The target is the large ribosomal RNA subunit accumulation protein YceD, from a Gammaproteobacteria bacterium.

Target sequence: MIVFCPSDCARANRKWQRSLSMPTFPRLYEAVGKVNEAVCVQIEFSLDENDRVRVFGQVATKAKLRCYACSLEKEVPFTVSLDVRLVRSEREAREIFGEFDAIVVSDDKITLQELIEDDVLMSIPSRVCDDQQACPRRHTDTEAIPPTTHRPFANIGRLMKASRS

Starting minibinder sequence: QSERERELRRARRFVNRLVRRFAREGGNSRRIEQYLQQIRFYLRYYRDRFPDIYREQRRRAYRRLLEVVRR

Computed backbone of the complex, before any changes:
């Protein structure tokens, strides 16, 4: 079990890189179809401008994913960017949530699994089947929240164009 | 007991973070299915090990994602 002391790691600007077997991350292992691939972790600890511990880096691996619509199964390589702040309380996490992802760390200790696994799981590719594959594609684009017309990008949003809602 | 309670907290934390990410990205209804898939990927670990956590958090995730879309 690999355990970090986040405050010490951040003060030292520690860089940490390792290739680990997928079963090291049991929730990820279950989620990605038990593929026999490495999980390549590259992270760096630092203090941000408010003296919070920041963990920044990347994780690369593969997932065996099944499209829920068509049942095709594919091995999909993917890379996850990790950029989190480690805070000491849920109150602190709520105070910065709008700007940063936060993990609450008591006792200044966090396991590798607690640090990496949830972020990787939140970033598993959503497009297992390309829309042009054999999936029956829904018109999810047209069910978007009705445009109330605020669009910073030359946009539209606009008016009630007839074919658009 | 202590293990089940710890696992419940991990699962709840994951659902909460994912719903907040969905909301921060605008709550786009055409992306809700990808978020539901991510929830199902994470909860697969719980399906046989803690089926009550699985059922409750899956239901909770679906409800909370829909609430974001409606806003």
């Amino acid at each position: 079990m690999i355990v970090f002391c986040p405050s010490d790691c951040a003060r030292a600007n520690r860089k940490w890189q390792r290739s680990l077997s997928m079963p090291t991350f049991p929730r990820l292992y279950e989620a990605v179809g038990k593929v026999n691939e490495a999980v390549c972790v590259q992270i760096e600890f630092s203090l941000d401008e408010n003296d919070r511990v920041r963990v920044f880096g990347q994780v690369a691996t593969k997932a065996k994913l099944r499209c829920y619509a068509c049942s095709l199964e594919k091995e999909v390589p993917f890379t996850v960017s990790l950029d989190v702040r480690l805070v000491r309380s849920e109150r602190e996490a709520r105070e910065i949530f709008g700007e940063f992802d936060a993990i609450v760390v008591s006792d200044d200790k966090i396991t590798l699994q607690e640090l990496i696994e949830d972020d990787v799981l939140m970033s598993i590719p959503s497009r297992v089947c390309d829309d042009q594959q054999a999936c029956p594609r829904r018109h999810t684009d047209t069910e978007a929240i009705p445009p109330t017309t605020h669009r910073p990008f030359a946009n539209i949003g606009r008016l009630m164009k007839a074919s658009r809602s | 007991q202590s293990e089940r309670e710890r696992e419940l907290r991990r699962a709840r934390r994951f659902v909460n973070r994912l719903v907040r990410r969905f909301a921060r990205e605008g709550g786009n209804s055409r992306r809700i299915e990808q978020y539901l898939q991510q929830i199902r990927f994470y909860l697969r670990y719980y399906r046989d090990r803690f089926p009550d956590i699985y059922r409750e958090q899956r239901r909770r995730a679906y409800r909370r994602l829909l609430e974001v879309v409606r806003r």

All structures and outcomes here are computed, and none has been checked by experiment.

## Variant 1: F14P

What does F14P do in the binder's first helix?

Prediction: Computed binding goes down sharply. Binder F14 rests against target D118, L121 and M122, and with proline there, no reliable bound arrangement emerges. Proline both removes the aromatic ring and tends to break helices, so either effect could be responsible. F14 stays.

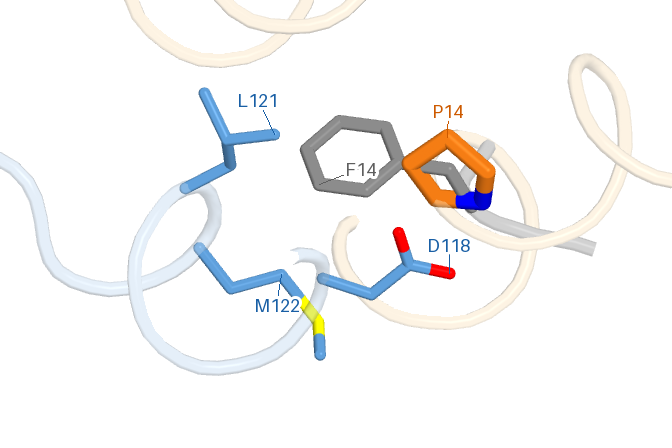
F14P overlaid on the earlier pose near target D118, L121 and M122, with the old side chain gray, the new one orange and target residues blue. The close-ups each come from a single predicted structure, whose polar contacts are dashed; the text goes by what most predictions agree on, which may be fewer bonds.

## Variant 2: Q38D

How does Q38D fare in the second helix?

Prediction: Computed binding goes down. Binder Q38 hydrogen bonds to the backbone of target M122, whereas aspartate only grazes target S126. The binder shifts, losing polar links to target R27 and F97. Aspartate is shorter and cannot donate a hydrogen bond, which probably leaves it ill suited to this backbone. The edit is dropped.

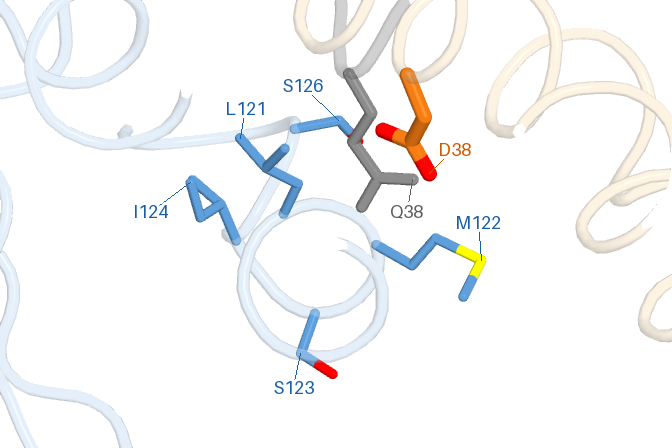
Q38D beside target M122, I124 and S126.

## Variant 3: Y45R

What happens with Y45R, further along that helix?

Prediction: Computed binding falls a long way. The ring of binder Y45 lies against target P26, R27 and E30, while the arginine variant has no dependable placement. Losing the ring and bringing a positive charge toward target R27 may both hurt. Y45 is retained.

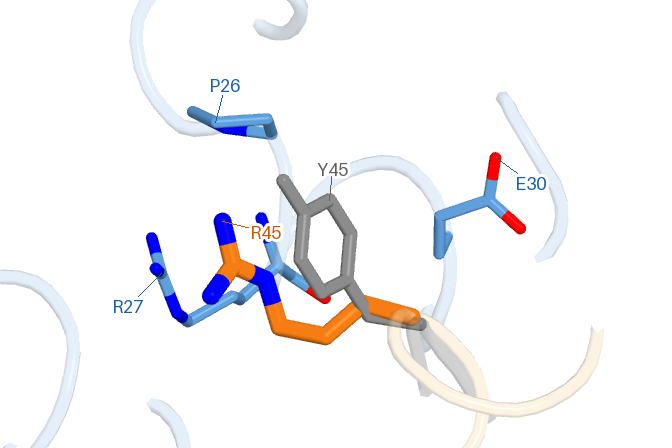
Y45R overlaid on the earlier pose, with target P26, R27 and E30.

## Variant 4: E33G

Does E33G, also in the second helix, make a difference?

Prediction: Computed binding is about the same. Neither glutamate nor glycine keeps a steady contact with the target, so there is apparently little to lose or gain. The edit is not kept.

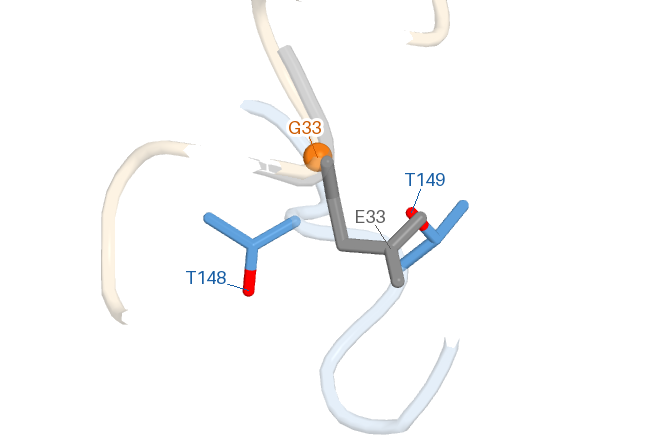
E33G with the old binder laid onto the new pose, showing target T148 and T149.

## Variant 5: Q38K/R40E/L66Y

What comes of Q38K/R40E/L66Y, spread over the second and third helices?

Prediction: Computed binding goes up. Binder K38 preserves glutamine's hydrogen bond to the backbone of target M122, adds one to the backbone of I124 and leans against M122. A long, positive hydrogen bond donor plausibly suits these backbone carbonyls, consistent with the drop for aspartate.

Binder positions 40 and 66 have no steady target contact before or after, but the gain cannot be assigned to any single edit. All three enter the parent sequence, the design on which further edits are made.

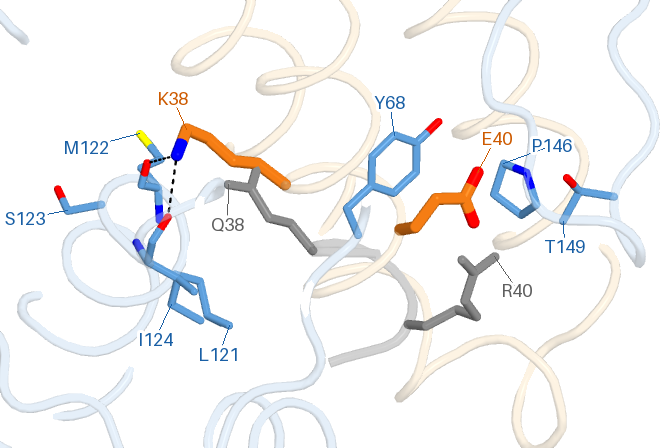
Q38K and R40E, with target residues including Y68, M122 and I124.

## Variant 6: R10E/F41T/R49Y

How does the parent sequence respond to R10E/F41T/R49Y, across the first two helices?

Prediction: Computed binding holds roughly steady. Binder R10 forms salt bridges with target E117 and D118 but sits near the positive R27. Glutamate reverses the problem, pairing with target R27 while approaching the negative E114 and E117.

Binder T41 touches target A31 where F41 touched I124, and binder Y49 replaces a salt bridge to target E30 with a hydrogen bond and packing. Gains and losses may cancel. None of these edits is carried forward.

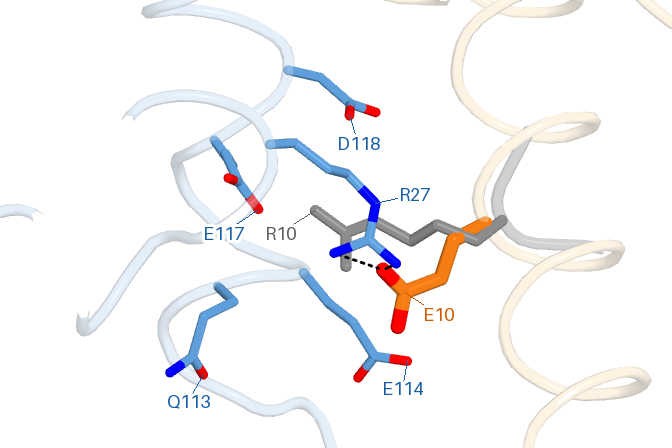
R10E among target R27, E114, E117 and D118.

## Variant 7: R59K

What is the effect of R59K in the third helix?

Prediction: There is little change in computed binding. The edit preserves the charge, and neither side chain steadily engages the target. Binder Q37 loses its contact with target Y68 at no evident cost. R59 stays.

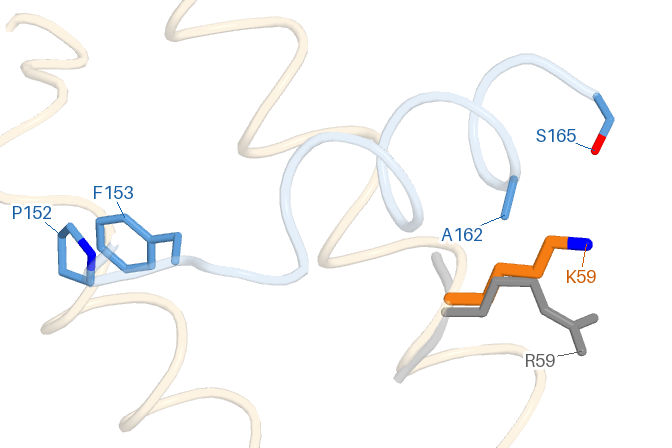
R59K with target P152, F153, A162 and S165.

## Variant 8: E33F

What if E33F puts an aromatic ring on the second helix?

Prediction: Computed binding stays near that of the parent sequence. Like glutamate, the ring finds no lasting partner on the target. The binder shifts, with its F14 leaving target L121 and its Q37 leaving target Y68 and S126. The edit is set aside.

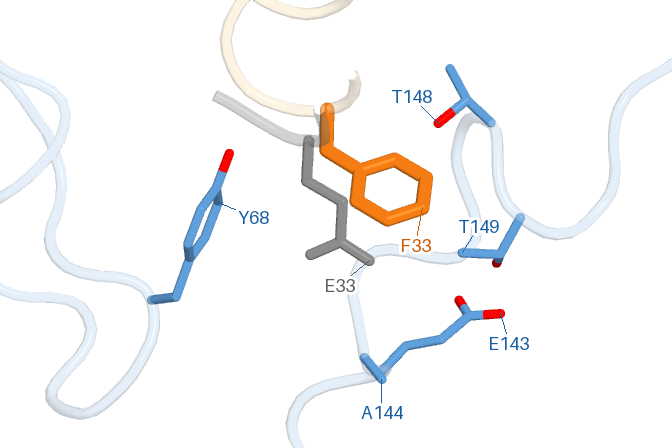
E33F with target Y68, E143, A144, T148 and T149.

## Variant 9: E33Q

And what about a neutral amide there, with E33Q?

Prediction: Again, computed binding is essentially level. Position 33 still has no steady target contact, and lost contacts elsewhere with target F97, Y68 and A31 have little net effect. The position appears tolerant of quite different side chains, and E33 remains.

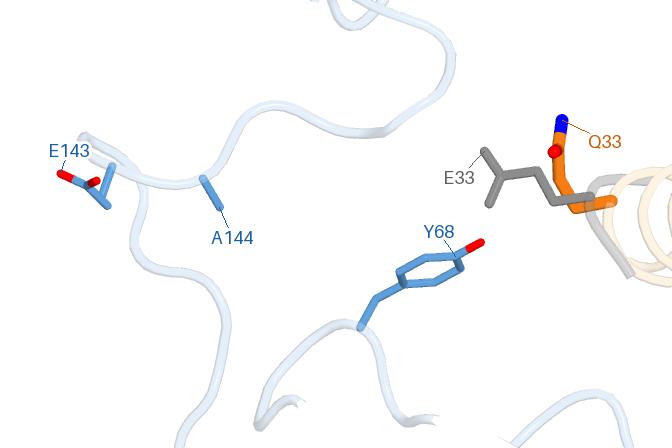
E33Q with target Y68, E143 and A144.

## Variant 10: R21F

How does R21F play out in the first helix?

Prediction: Computed binding hardly moves. Binder R21 lies against target M122 in this parent sequence, while phenylalanine just brushes target F97 as the binder shifts. The contacts do not explain why this is tolerated. R21 is kept.

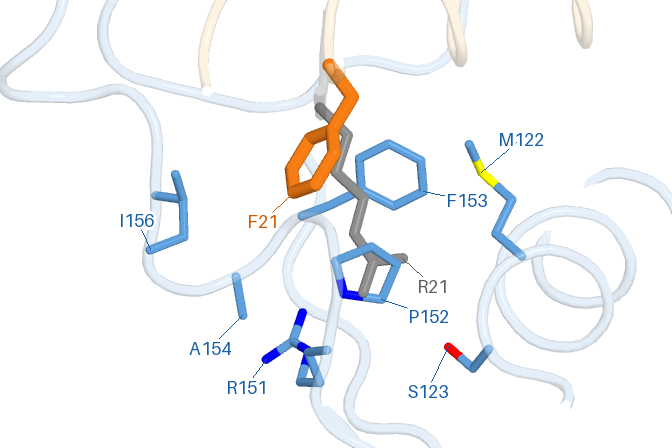
R21F with target residues including M122, S123 and F153.

## Variant 11: R13Q

What does removing a first-helix charge with R13Q do?

Prediction: Computed binding goes up. Binder R13 touches target I103, hydrogen bonds to the backbone of V104 and forms a salt bridge with E114. Glutamine gives up the salt bridge, keeps the rest and also nestles against target V104.

Binder R17 gains a hydrogen bond to the backbone of target A102, though some packing is lost elsewhere. The smaller amide may let the helix sit better along this target strand. R13Q joins the parent sequence.

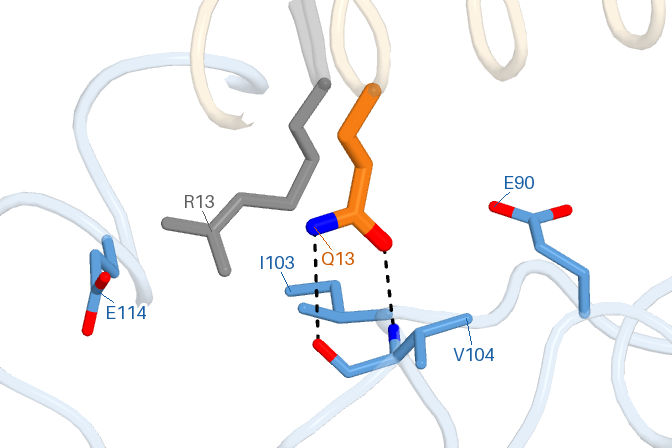
R13Q beside target E90, I103, V104 and E114.

## Variant 12: R24K

Does it matter if R24K swaps one positive residue for another late in the first helix?

Prediction: Computed binding is about unchanged. Binder R24 hydrogen bonds to the backbone of target F97 and touches G98, whereas lysine simply rests on F97. Gains elsewhere, including binder F14 against target L121, may compensate. The parent sequence keeps R24.

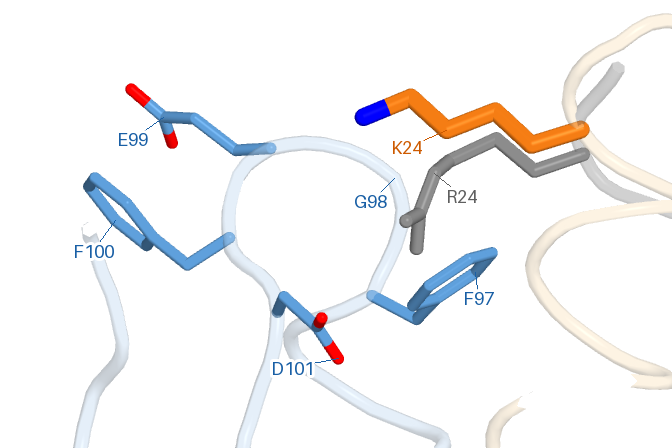
R24K alongside target F97 through D101.

## Variant 13: R20Q/Y45M/Y46D

Where does R20Q/Y45M/Y46D, in the first and second helices, take the design?

Prediction: Computed binding goes down. Binder position 20 keeps its contact with target F97 but loses R94, and binder M45 covers target P26 and R27 without reaching E30. Binder D46 forms a salt bridge with target R27 in place of tyrosine's hydrogen bond.

The binder also shifts and loses hydrogen bonds to the backbone of target A102 and F97. The new charge pair seems not to offset these losses, though the edits cannot be judged separately. All are discarded.

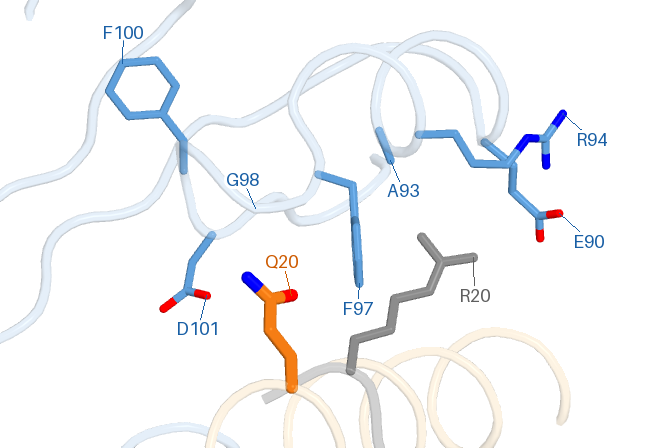
R20Q near target E90, R94, F97 and D101.

## Variant 14: R17Y

What follows from R17Y in the first helix?

Prediction: The edit sends computed binding down. Binder R17 forms salt bridges with target D101 and D119, hydrogen bonds to the backbone of A102 and touches I103 and M122. Tyrosine still reaches M122 and hydrogen bonds to both aspartates, but the binder moves and its R21 loses its own salt bridges to them. This acidic patch probably prefers a positive charge to a neutral donor. R17 stays.

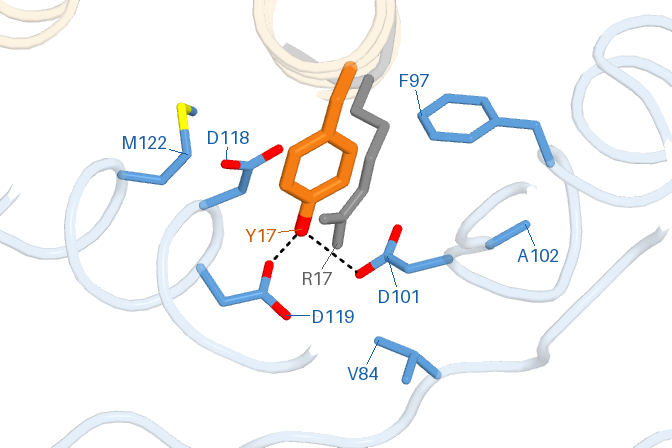
R17Y among target D101, A102, D119 and M122.

## Variant 15: L18E/R21F/Y46E

How does L18E/R21F/Y46E fare across the first two helices?

Prediction: Computed binding drops steeply, and no convincing complex is modelled. In the parent sequence, binder L18 and R21 lie against target M122, R21 also pairs with target D101 and D119, and binder Y46 hydrogen bonds to target R27.

R21F alone is tolerated in an earlier parent sequence, which casts suspicion on the glutamates, particularly a charge against the nonpolar M122. However, R21 lacks those salt bridges in that earlier design, so the cause remains open. The variant is dropped.

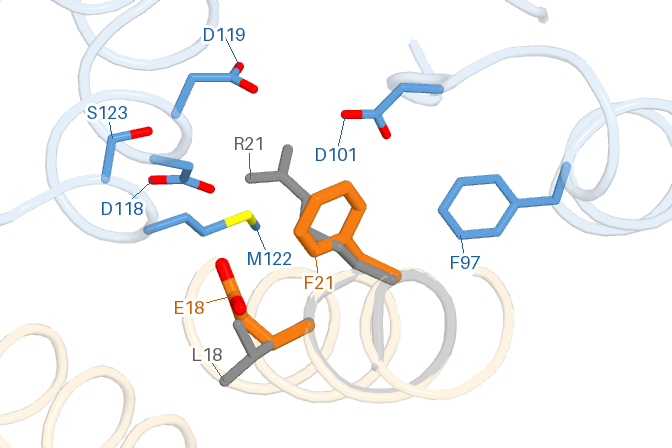
R21F and L18E overlaid on the earlier pose, with target D101, D119 and M122.

## Variant 16: R17L/R20K/Y45S

What does R17L/R20K/Y45S do in the same two helices?

Prediction: Computed binding goes far down. Binder L17 touches target D101 and M122 but cannot form arginine's salt bridges. Binder S45 hydrogen bonds to target R27, giving up the ring's packing across P26, R27 and E30. Binder K20 stays on target F97 and adds a salt bridge to D101 and hydrogen bonds to the F97 and F100 backbone as the binder shifts.

The loss fits the single edits at positions 17 and 45, although no cause is isolated here. The parent sequence stands.

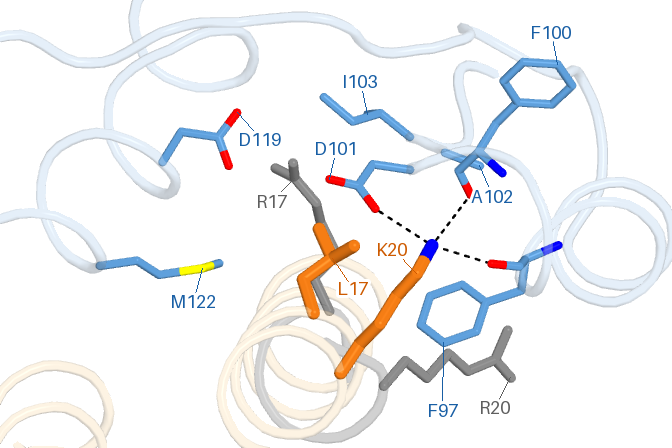
R17L and R20K near target F97, F100, D101 and M122.

## Variant 17: R10L

What happens when R10L makes an early first-helix position nonpolar?

Prediction: Computed binding goes up. Leucine keeps the contact with target E114, giving up arginine's salt bridges to E117 and D118 along with its closeness to the positive R27. Binder R17 now pairs with target D118, and binder R20 hydrogen bonds to the backbone of target A102.

A neutral residue may suit a spot where both arginine and glutamate meet like charges. Relief of repulsion is at most a partial explanation, since binder R6 now approaches target R27. R10L is kept.

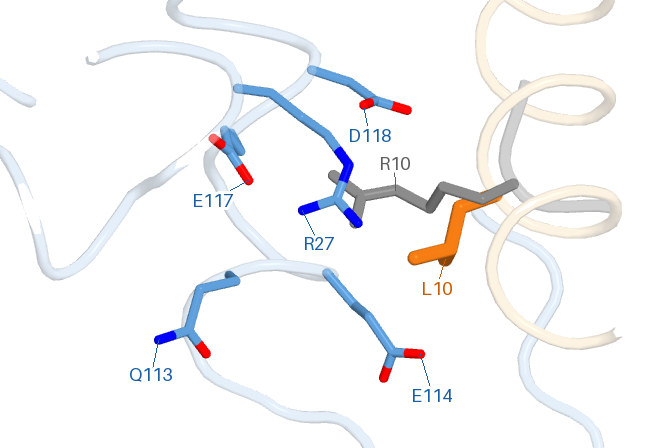
R10L among target R27, E114, E117 and D118.

## What the predictions favor

The best design carries R10L/Q38K/R40E/L66Y together with R13Q, and its computed binding is far above that of the starting sequence.

Final sequence: QSERERELRLARQFVNRLVRRFAREGGNSRRIEQYLQKIEFYLRYYRDRFPDIYREQRRRAYRRLYEVVRR

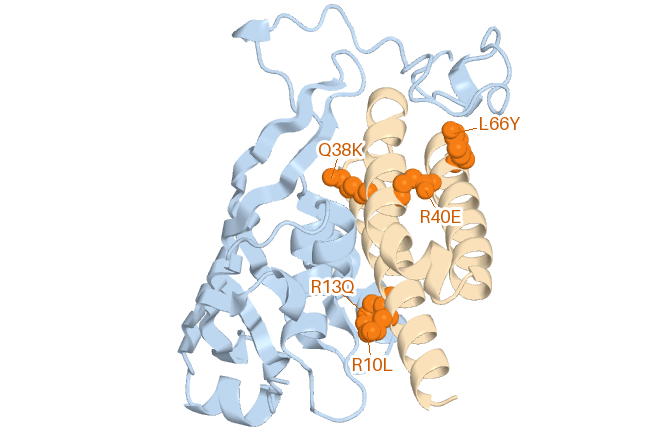
The final complex, with the target pale blue, the binder pale orange and side chains that differ from the start as orange spheres.

The modelled interface runs along the binder's first two helices. On the first, the predictions favor arginine at 17, facing target D101, D118 and D119, with nonpolar F14 and L18 against target M122. They prefer neutral residues to arginine at 10 and 13: leucine beside target E114, and glutamine along the strand at target I103 and V104. Binder R20, R21 and R24 add contacts, though 21 and 24 each tolerate a substitution.

On the second helix, they favor tyrosine at 45, over target P26, R27 and E30, and a long hydrogen bond donor at 38 for the backbone of target M122. Lysine fits that role, although its benefit is seen only alongside other edits. Binder F41, Y42 and Y46 extend the aromatic surface, but their individual importance is untested.

The predictions argue against proline at 14, aspartate at 38, and replacing R17 or Y45. Acidic residues at 18 and 46 are also suspect, on the weaker evidence of combined edits. The edits tried at 33 and 59, which make no steady target contact, leave computed binding about where it is.